Mutating a helical minibinder against triosephosphate isomerase

How do you grip a surface built largely from small side chains, polar groups and loop backbone? Such a site offers limited hydrophobic bulk, and every hydrogen bond to it must compete with water. That was the problem facing a 70-residue, three-helix minibinder against triosephosphate isomerase, a glycolytic enzyme, from Psychromonas ingrahamii.

Target sequence: MRTPLVMGNWKLNGTKESVSALIKGIEAAADAAKNVEVAVCPPTIFIEQVANLVANNSIELGAQDVSTNISGAFTGETSPVMVKEFGAKYSLVGHSERRQYHNETDAVVAAKFVAIQANGLVPVLCIGETLEERETDKTFNVVETQLKAVIDVSGIDALENAVIAYEPVWAIGTGKVASSEQAQDVHAHIRTWLAEQSKVVAAKVQILYGGSVKASSAKELFAQPDIDGGLVGGAALLVEEFVGIIEGAK

Starting binder: QSEEERRRIARALLAELQERRRELLASDGPVTGEDLEDLRRIAELYSEYNPKGKDAVEYLLEQFEAQYRR

Here is the predicted structure of the unmutated complex.
Amino acid sequence: MRTPLVMGNWKLNGTKESVSALIKGIEAAADAAKNVEVAVCPPTIFIEQVANLVANNSIELGAQDVSTNISGAFTGETSPVMVKEFGAKYSLVGHSERRQYHNETDAVVAAKFVAIQANGLVPVLCIGETLEERETDKTFNVVETQLKAVIDVSGIDALENAVIAYEPVWAIGTGKVASSEQAQDVHAHIRTWLAEQSKVVAAKVQILYGGSVKASSAKELFAQPDIDGGLVGGAALLVEEFVGIIEGAK
Amino acid sequence: QSEEERRRIARALLAELQERRRELLASDGPVTGEDLEDLRRIAELYSEYNPKGKDAVEYLLEQFEAQYRR
């Protein structure tokens, strides 16, 4: 049975004070939820602060993005080795905002996936279709293409040490909530498609829902057989909401 | 060579590329043109065994090489 994973992607948010308040506000719920993995992905500048705050609780740390380079003349980039040194376990890769705003292609995503694993981190591979792609019935083809780009480089077995996050781009940040049935339909397709390549990988890999997730609907969403938790955006910045989402994964 | 064997060889070449990059960055000495050419040979051989991964490996190498351009 796969362990539920509730991961908060803070995106570009936070202050020293709000970061402390957020971790202190959620840590008791995270520690009490023994069957649930809880992680947070703060902006890079807050990684050290969060690392110190989570040192004595069960919350895991992730980076929002890393370079394919570990060091060198790459002003402004974030090294996977450096975030690992601060105790990060995860790094996001292929998040829709990076695909869209930074023109990260499937080749770039595959390269970052390689670099994340090569440096001892667990990649959280973000995939998902746009609204146009969904409306033209391309959802399954799009998610398969995005997964295939990584599998073609790293091999199917690399997914034993990865997480997948399905983000219907049309639901990210809009307040629109996909029904649990709509989310499950795509999650089941991803798992079935993976099973055709490796039953071991398909049974093991966590597939998170990365659309809009609310405390009020998390229990129904996470009860779906192929939804292993959430990659939570705005609700991850709100103590009561994130606690409720953790409680829904129990 | 079977498709499965070719992919296994390609993954080994990719692992070698990553290790060599890491060793070059850890070294106190300068990274030479010969060092960069060695990396290019590994990347080219990888692409021969796994054409579908060519763009990803070229990206990895180009990002690494960028720091050594004049």

Every structure and binding effect here was computed, not measured. Each round mutated the parent sequence, meaning the best design up to that point. Residues belong to the binder unless marked as the target's.

Round 1. Leu60, in helix 3, was mutated to Tyr. The starting binder had no reliable placement on the target, so the leucine's contacts were unknown. Following the mutation, the complex was predicted to be less stable. The variant could not be placed either, leaving the ring's extra bulk only a possible cause.

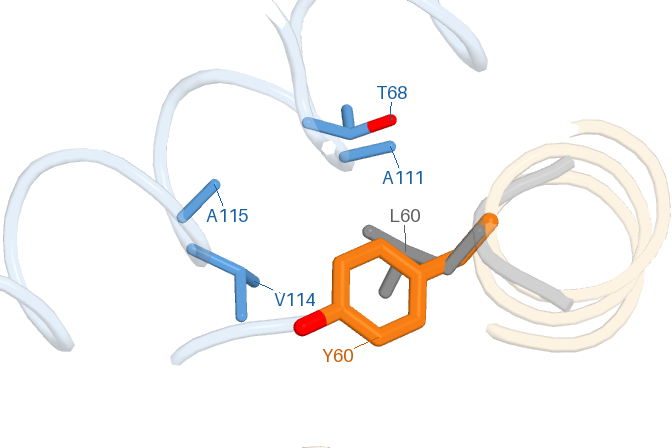
Leu60 to Tyr near target Thr68, Ala111 and Val114, with the old side chain gray, the new one orange and target residues blue. Only one of the repeated predictions is pictured each time, with dashes for its possible hydrogen bonds; some don't hold up in repeat predictions, and the text doesn't count them.

Round 2. Arg11 to Thr in helix 1 came with Ala56 to Phe, Tyr59 to Ile and Leu60 to His in helix 3. Engineered into the parent sequence, these mutations loosened predicted binding. They reshaped much of one helical face, but no trustworthy contacts emerged to show which mattered.

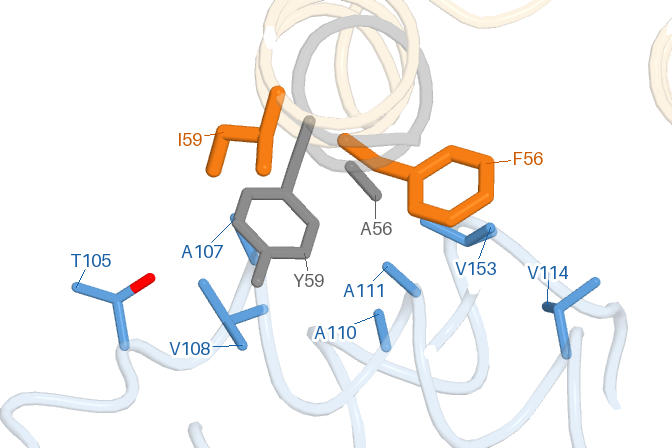
Ala56 to Phe and Tyr59 to Ile near target Ala107, Val108, Ala111 and Val153.

Round 3. Arg7 to Lys (helix 1) and Gly33 to Asp (helix 2) joined Asp55 to Glu and Gln67 to Gly (helix 3). The variant's predicted affinity probably stayed level with the parent sequence. Its position on the target remained uncertain, and it was not kept.

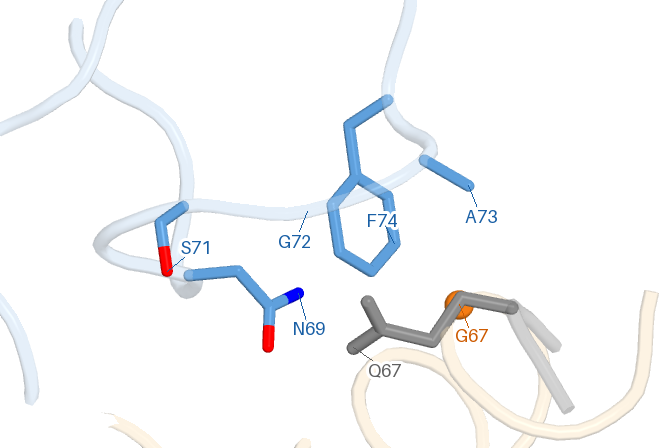
Gln67 to Gly near target Asn69, Ala73 and Phe74.

Round 4. The mutations were Tyr46 to His in helix 2, Asn50 to Ile in the following loop, and Lys52 to Glu and Tyr59 to Asn in helix 3. Afterward, the modelled complex was less stable. Losing the tyrosines may have cost packing surface, though there was no dependable structure to check.

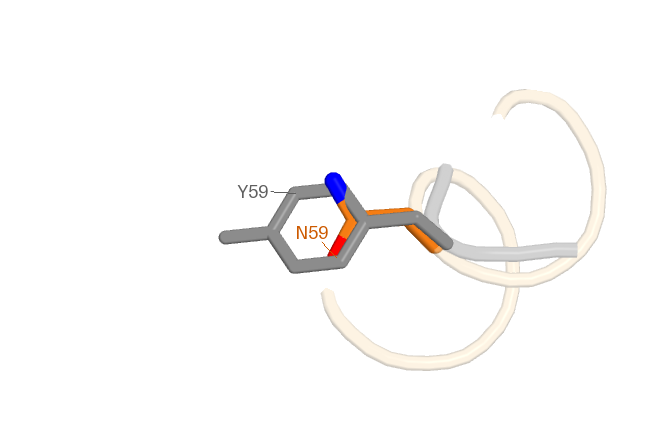
Tyr59 to Asn, with the old binder overlaid on the new pose and no target residue near enough to draw.

Round 5. Leu25 to Glu (helix 1) was combined with Tyr46 to Phe (helix 2), Asp55 to Glu and Phe64 to Pro (both helix 3). Together they preserved predicted binding and were not retained. Proline usually disrupts helices, but a binder with no settled interface may have had little to lose.

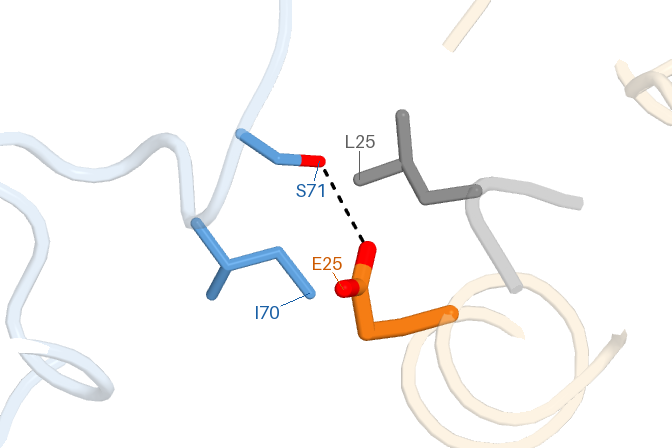
Leu25 to Glu near target Ile70 and Ser71.

Round 6. Helix 1 received Gln18 to Val and Arg22 to Gln, while helix 3 received Leu61 to Val and Gln67 to Gly. Computed affinity probably stayed about level. The binding mode was still unresolved, and the starting design remained the parent sequence.

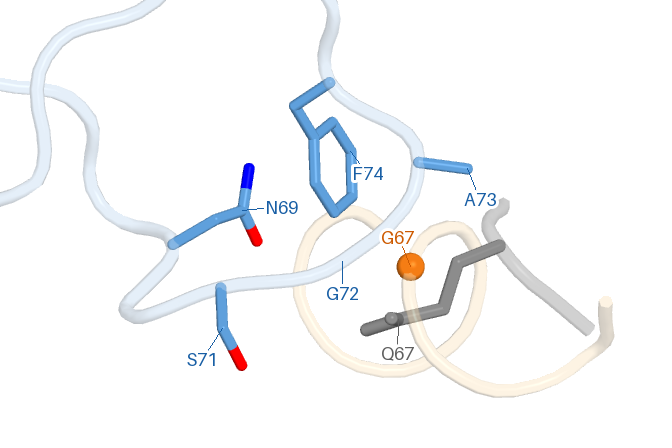
Gln67 to Gly beside target Asn69, Gly72 and Phe74.

Round 7. Leu25, late in helix 1 and without assignable contacts, was mutated to Gln. Following this change, the complex was predicted to be more stable, and the variant became the parent sequence. The binder now had a credible placement, with Gln25 resting against target Ile70 and hydrogen-bonding to the backbone of target Ser71. Glutamine probably suited this loop because its amide can donate hydrogen bonds as well as accept them. Neither leucine's side chain nor the charged glutamate tried in round 5 can donate.

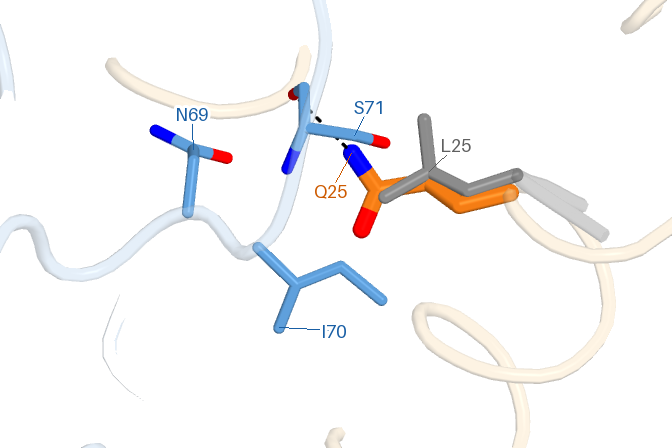
Leu25 to Gln near target Asn69, Ile70 and Ser71.

Round 8. Arg11 to Gln was paired with Gln67 to Asp. Arg11 had grazed target Ser154 and Gly155, while Gln67 lay against target Ala73 and Phe74, hydrogen-bonding to the alanine's backbone. In the parent sequence, the pair slightly loosened predicted binding. Gln11 remained peripheral, and Asp67 kept the backbone bond. Elsewhere, gains included a salt bridge from Lys52 to target Asp152, but hydrogen bonds from Arg21 to target Asn69 and from Gln25 to the target Ser71 backbone disappeared. The trade may have been mildly unfavorable.

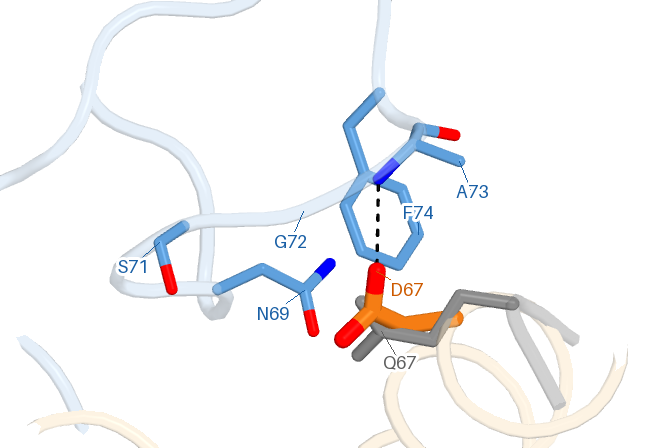
Gln67 to Asp near target Gly72, Ala73 and Phe74.

Round 9. Helix 3 took Lys52 to Arg, Leu60 to Ile, Phe64 to Asn and Gln67 to Phe. Lys52 had touched target Asp152 near the like-charged target Lys148, and Leu60 had packed against target Thr68 and Ala111. Phe64 had brushed target Asn69, and Gln67 had bonded to the target Ala73 backbone. Predicted affinity probably sank below the parent sequence, and the binder lost its defined placement. Altered packing at 60 or the missing amide at 67 could have contributed.

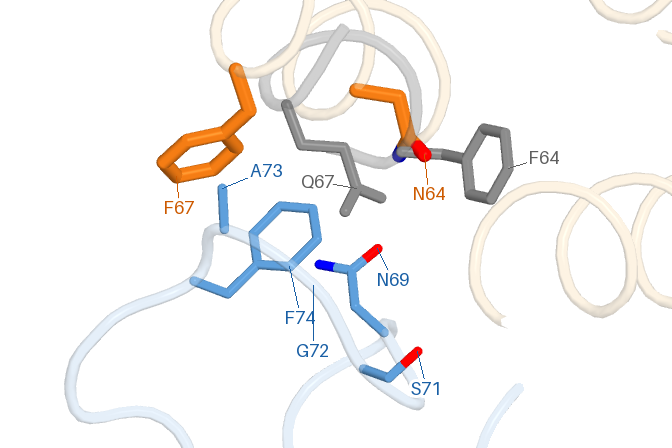
Gln67 to Phe and Phe64 to Asn near target Asn69, Ala73 and Phe74.

Round 10. Arg7 to Lys and Arg22 to Gln both fell in helix 1. Arg7 had made no lasting contact, whereas Arg22 had hydrogen-bonded to the backbone of target Ala118. Following these mutations, the modelled complex was more stable, and both were carried forward. Lys7 stayed off the interface, while Gln22 packed against target Ile70 and hydrogen-bonded to target Asn119. That made Gln22 the likelier contributor, although it was never tested alone and brought no evident gain within the round 6 set, before Gln25 was present.

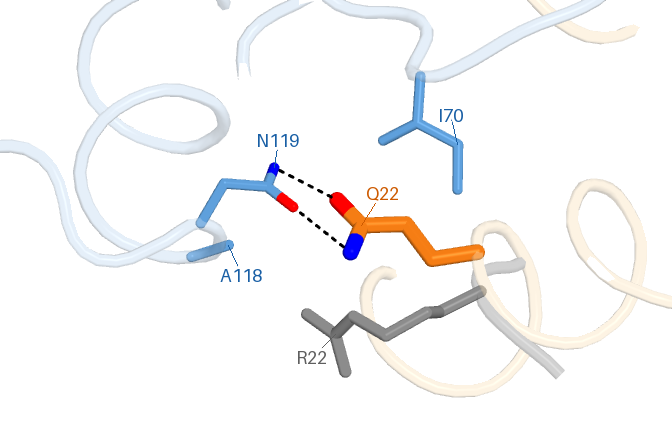
Arg22 to Gln near target Ile70, Ala118 and Asn119.

Round 11. Val31 to Ala, at a loop position without steady target contact, accompanied Gln67 to Asp, where glutamine had engaged target Ala73 and Phe74. Built into the parent sequence, they loosened predicted binding. Asp67 kept those contacts and others appeared nearby, but Gln25 lost its bond to the target Ser71 backbone. A charge beside the uncharged target loop may have been costly, as may trimming the valine.

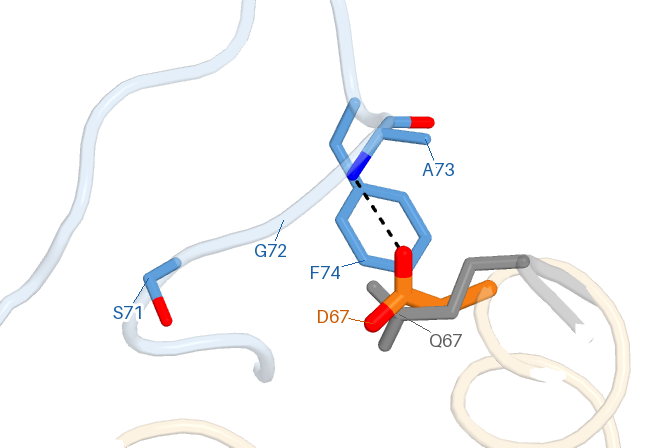
Gln67 to Asp beside target Ser71, Ala73 and Phe74.

Round 12. Asp28, in the loop after helix 1 and with no persistent target partner, was mutated to Glu. The variant's expected affinity probably stayed level, and it was not adopted. Glu28 found no partner either, as seemed reasonable for the same charge on a slightly longer side chain.

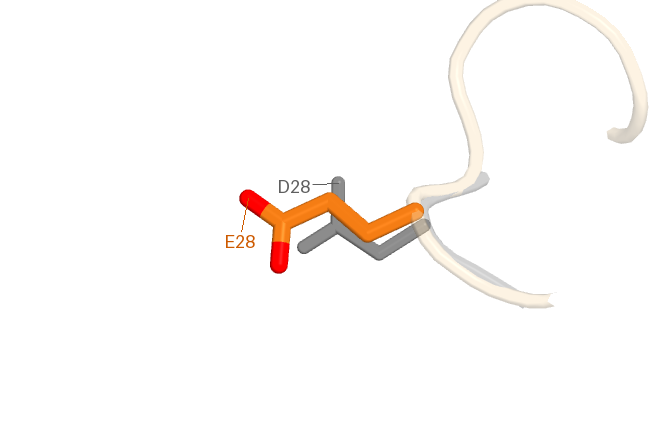
Asp28 to Glu, with no target residue close enough to show.

Round 13. Ala26 to Tyr (helix 1) came with Ala56 to Ser (helix 3). Ala26 had skimmed target Ile70, and Ala56 had nestled against target Ala107 and Val153. With both changes, the computed complex was less stable. Tyr26 leaned on target Ile70, and Ser56 bonded to the target Ala107 backbone while touching target Ala111 and Val153. However, Gln25 lost hydrogen bonds to target Asn69, Ile70 and Ser71. The ring may have displaced its neighbor, or the serine hydroxyl may have suited its nonpolar surroundings poorly.

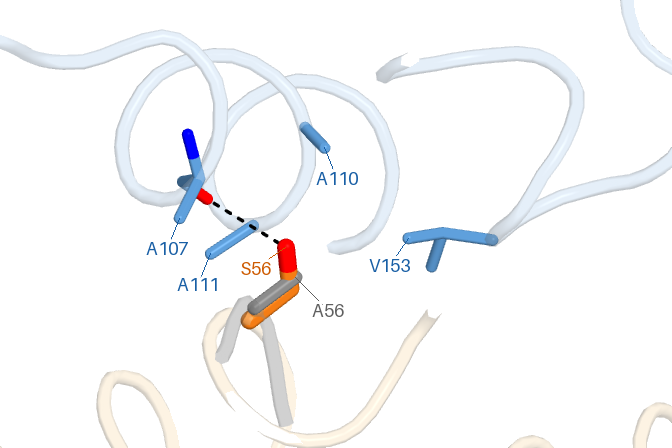
Ala56 to Ser near target Ala107, Ala111 and Val153.

Round 14. Asp55 to Glu was paired with Gln67 to Asp. Asp55 had just reached target Ala107, and Gln67 had contacted target Ala73 and Phe74. These mutations loosened modelled binding. Glu55 packed against target Ala107, Asp67 kept its partners, and Gln63 and Arg70 gained hydrogen bonds. Meanwhile, Arg21 and Gln25 lost their bonds to the backbones of target Thr68 and Ser71, respectively, suggesting that the gains came at the expense of helix 1.

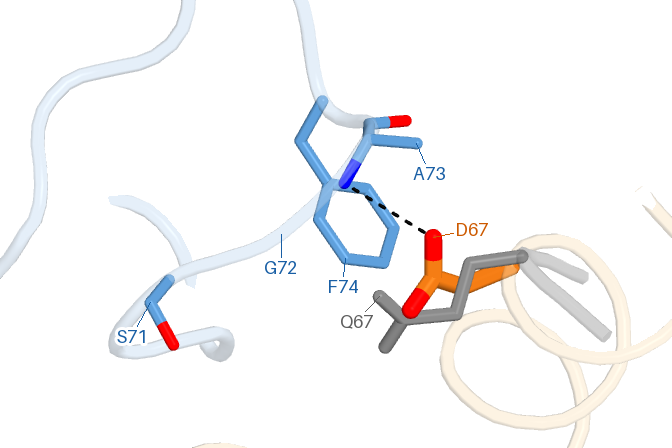
Gln67 to Asp alongside target Ser71 through Phe74.

Round 15. Tyr46 to His joined Gln67 to Asp. The original residues had hydrogen-bonded to the backbones of target Val153 and Ala73, respectively. Predicted affinity probably fell below the parent sequence. His46 made no steady contact, perhaps being too short to replace the tyrosine hydroxyl, and Asp67 only brushed the target loop. New packing by Gln63 and Arg70 apparently did not compensate.

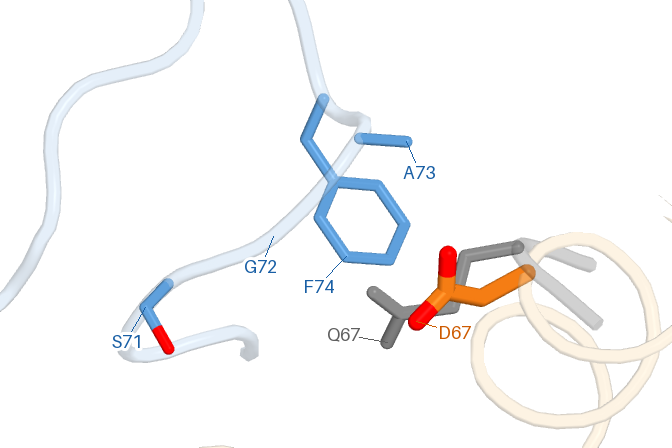
Gln67 to Asp with target Gly72, Ala73 and Phe74.

Round 16. The mutations were Arg11 to Gln and Gln18 to Val in helix 1, Leu36 to Met in helix 2, and Arg70 to Gln at the C-terminus. Arg11 had grazed target Ser154 and Gly155, Gln18 had rested on target Val114, and the others had no steady contacts. The resulting complex was predicted to be more stable, and all four entered the parent sequence. Gln11 hydrogen-bonded to the target Val153 backbone and packed against target Ser154, while Arg21 gained a bond to target Thr68. Val18 made only glancing contact, and Met36 and Gln70 stayed uninvolved. Gln11 plausibly helped, but it had formed no such bond in round 8, so context probably mattered.

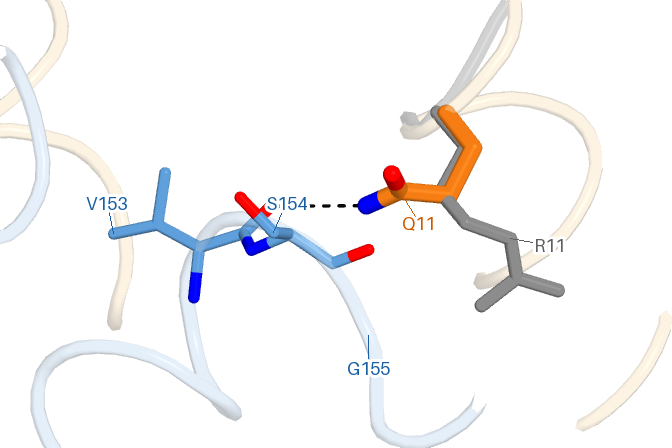
Arg11 to Gln near target Val153, Ser154 and Gly155.

Round 17. Ala26 to Ser accompanied Asp55 to Glu. Ala26 had lightly touched target Ile70 and Ser71, as Asp55 had target Ala107. Engineered into the parent sequence, the pair preserved predicted binding and was not kept. Ser26 remained marginal, and new packing of Glu55 and Ala56 against target Ala107 apparently added little.

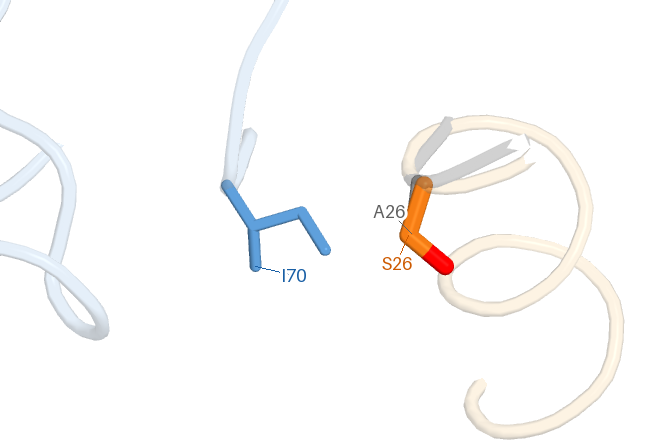
Ala26 to Ser near target Ile70.

Round 18. Arg21 to Thr and Gln25 to Tyr (helix 1) came with Gly53 to Asn and Leu60 to Thr (helix 3). Arg21 and Gln25 had hydrogen-bonded along target Thr68 through Ser71, Gly53 had skimmed target Val153, and Leu60 had covered target Thr68 and Ala111. Predicted affinity sank far below the parent sequence, and the binder could no longer be placed reliably. Removing the polar network and nearby hydrophobic packing together was the likely cause, though no mutation could be singled out.

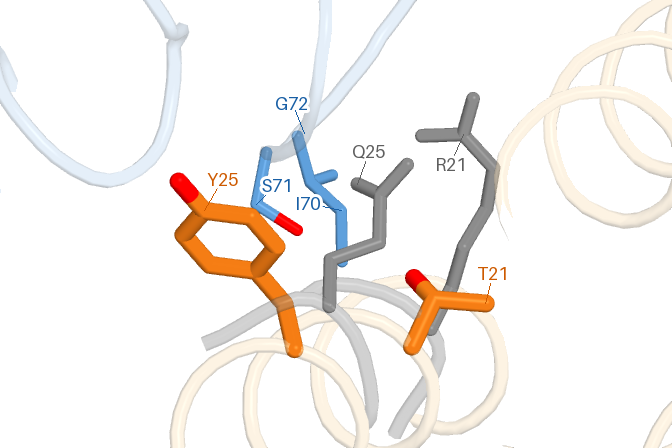
Gln25 to Tyr and Arg21 to Thr near target Ile70, Ser71 and Gly72, with the old binder overlaid on the new pose.

Round 19. Asp28, still without a steady target partner, was mutated to Pro. Following this change, the modelled complex was about equally stable, and the parent sequence was retained. Pro28 stayed off the interface, in a loop that seemed to tolerate it. Gln25 regained its bond to the target Ser71 backbone, lost during the improvement in round 16, so that bond alone probably did not decide outcomes.

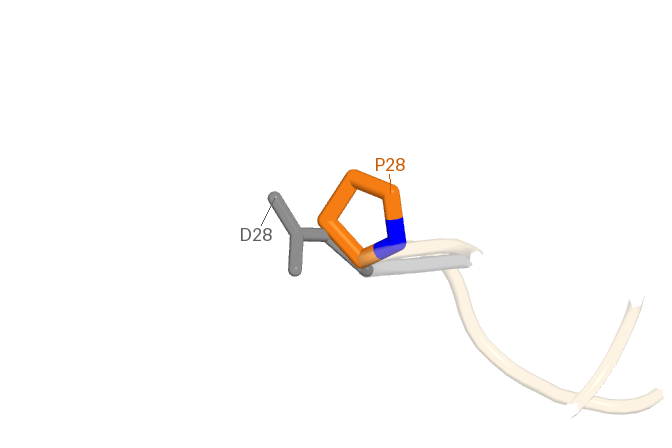
Asp28 to Pro, with no target residue within drawing range.

The best design came from round 16 and was predicted to bind far better than the start, with moderate confidence in its interface. It carried Arg7 to Lys, Arg11 to Gln, Gln18 to Val, Arg22 to Gln, Leu25 to Gln, Leu36 to Met and Arg70 to Gln.

Final binder: QSEEERKRIAQALLAELVERRQELQASDGPVTGEDMEDLRRIAELYSEYNPKGKDAVEYLLEQFEAQYRQ

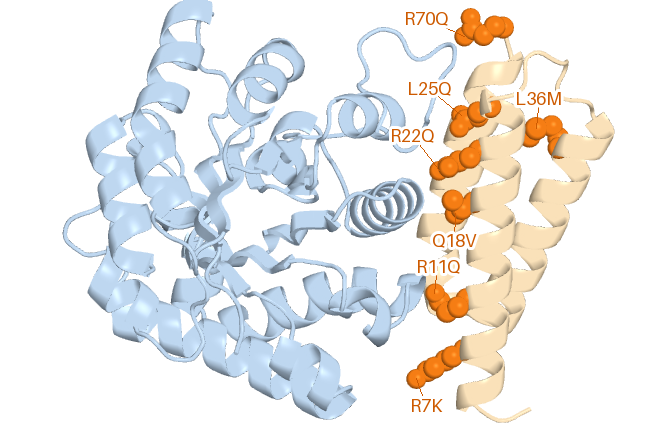
The whole final complex, with the target pale blue, the binder pale orange and side chains that differ from the start as orange spheres.

Above all, the predictions favored long polar side chains along the target loop from Thr68 to Ser71. Glutamine at 25, the only improvement isolated by a single mutation, both packed and hydrogen-bonded there, supported by Arg21 and Gln22. Gln67 lay farther along, against target Gly72 and Phe74. Across the site, Gln11 and Tyr46 bonded to the target Val153 backbone, and Asn50 to that of target Asp152. Between these polar regions, the models favored nonpolar packing from Leu14, a small Ala56, Tyr59 and Leu60 against target Val108, Ala111, Val114 and Val153.

The predictions argued against aspartate at 67, which fared worse in every combination tried. Sets that replaced Leu60, enlarged Ala56, or put tyrosine at 26 or histidine at 46 also lost ground, although only Leu60 was tested alone. Changes at 28 made little difference, and extra contacts elsewhere generally brought no predicted benefit when the network around Arg21 and Gln25 was disrupted.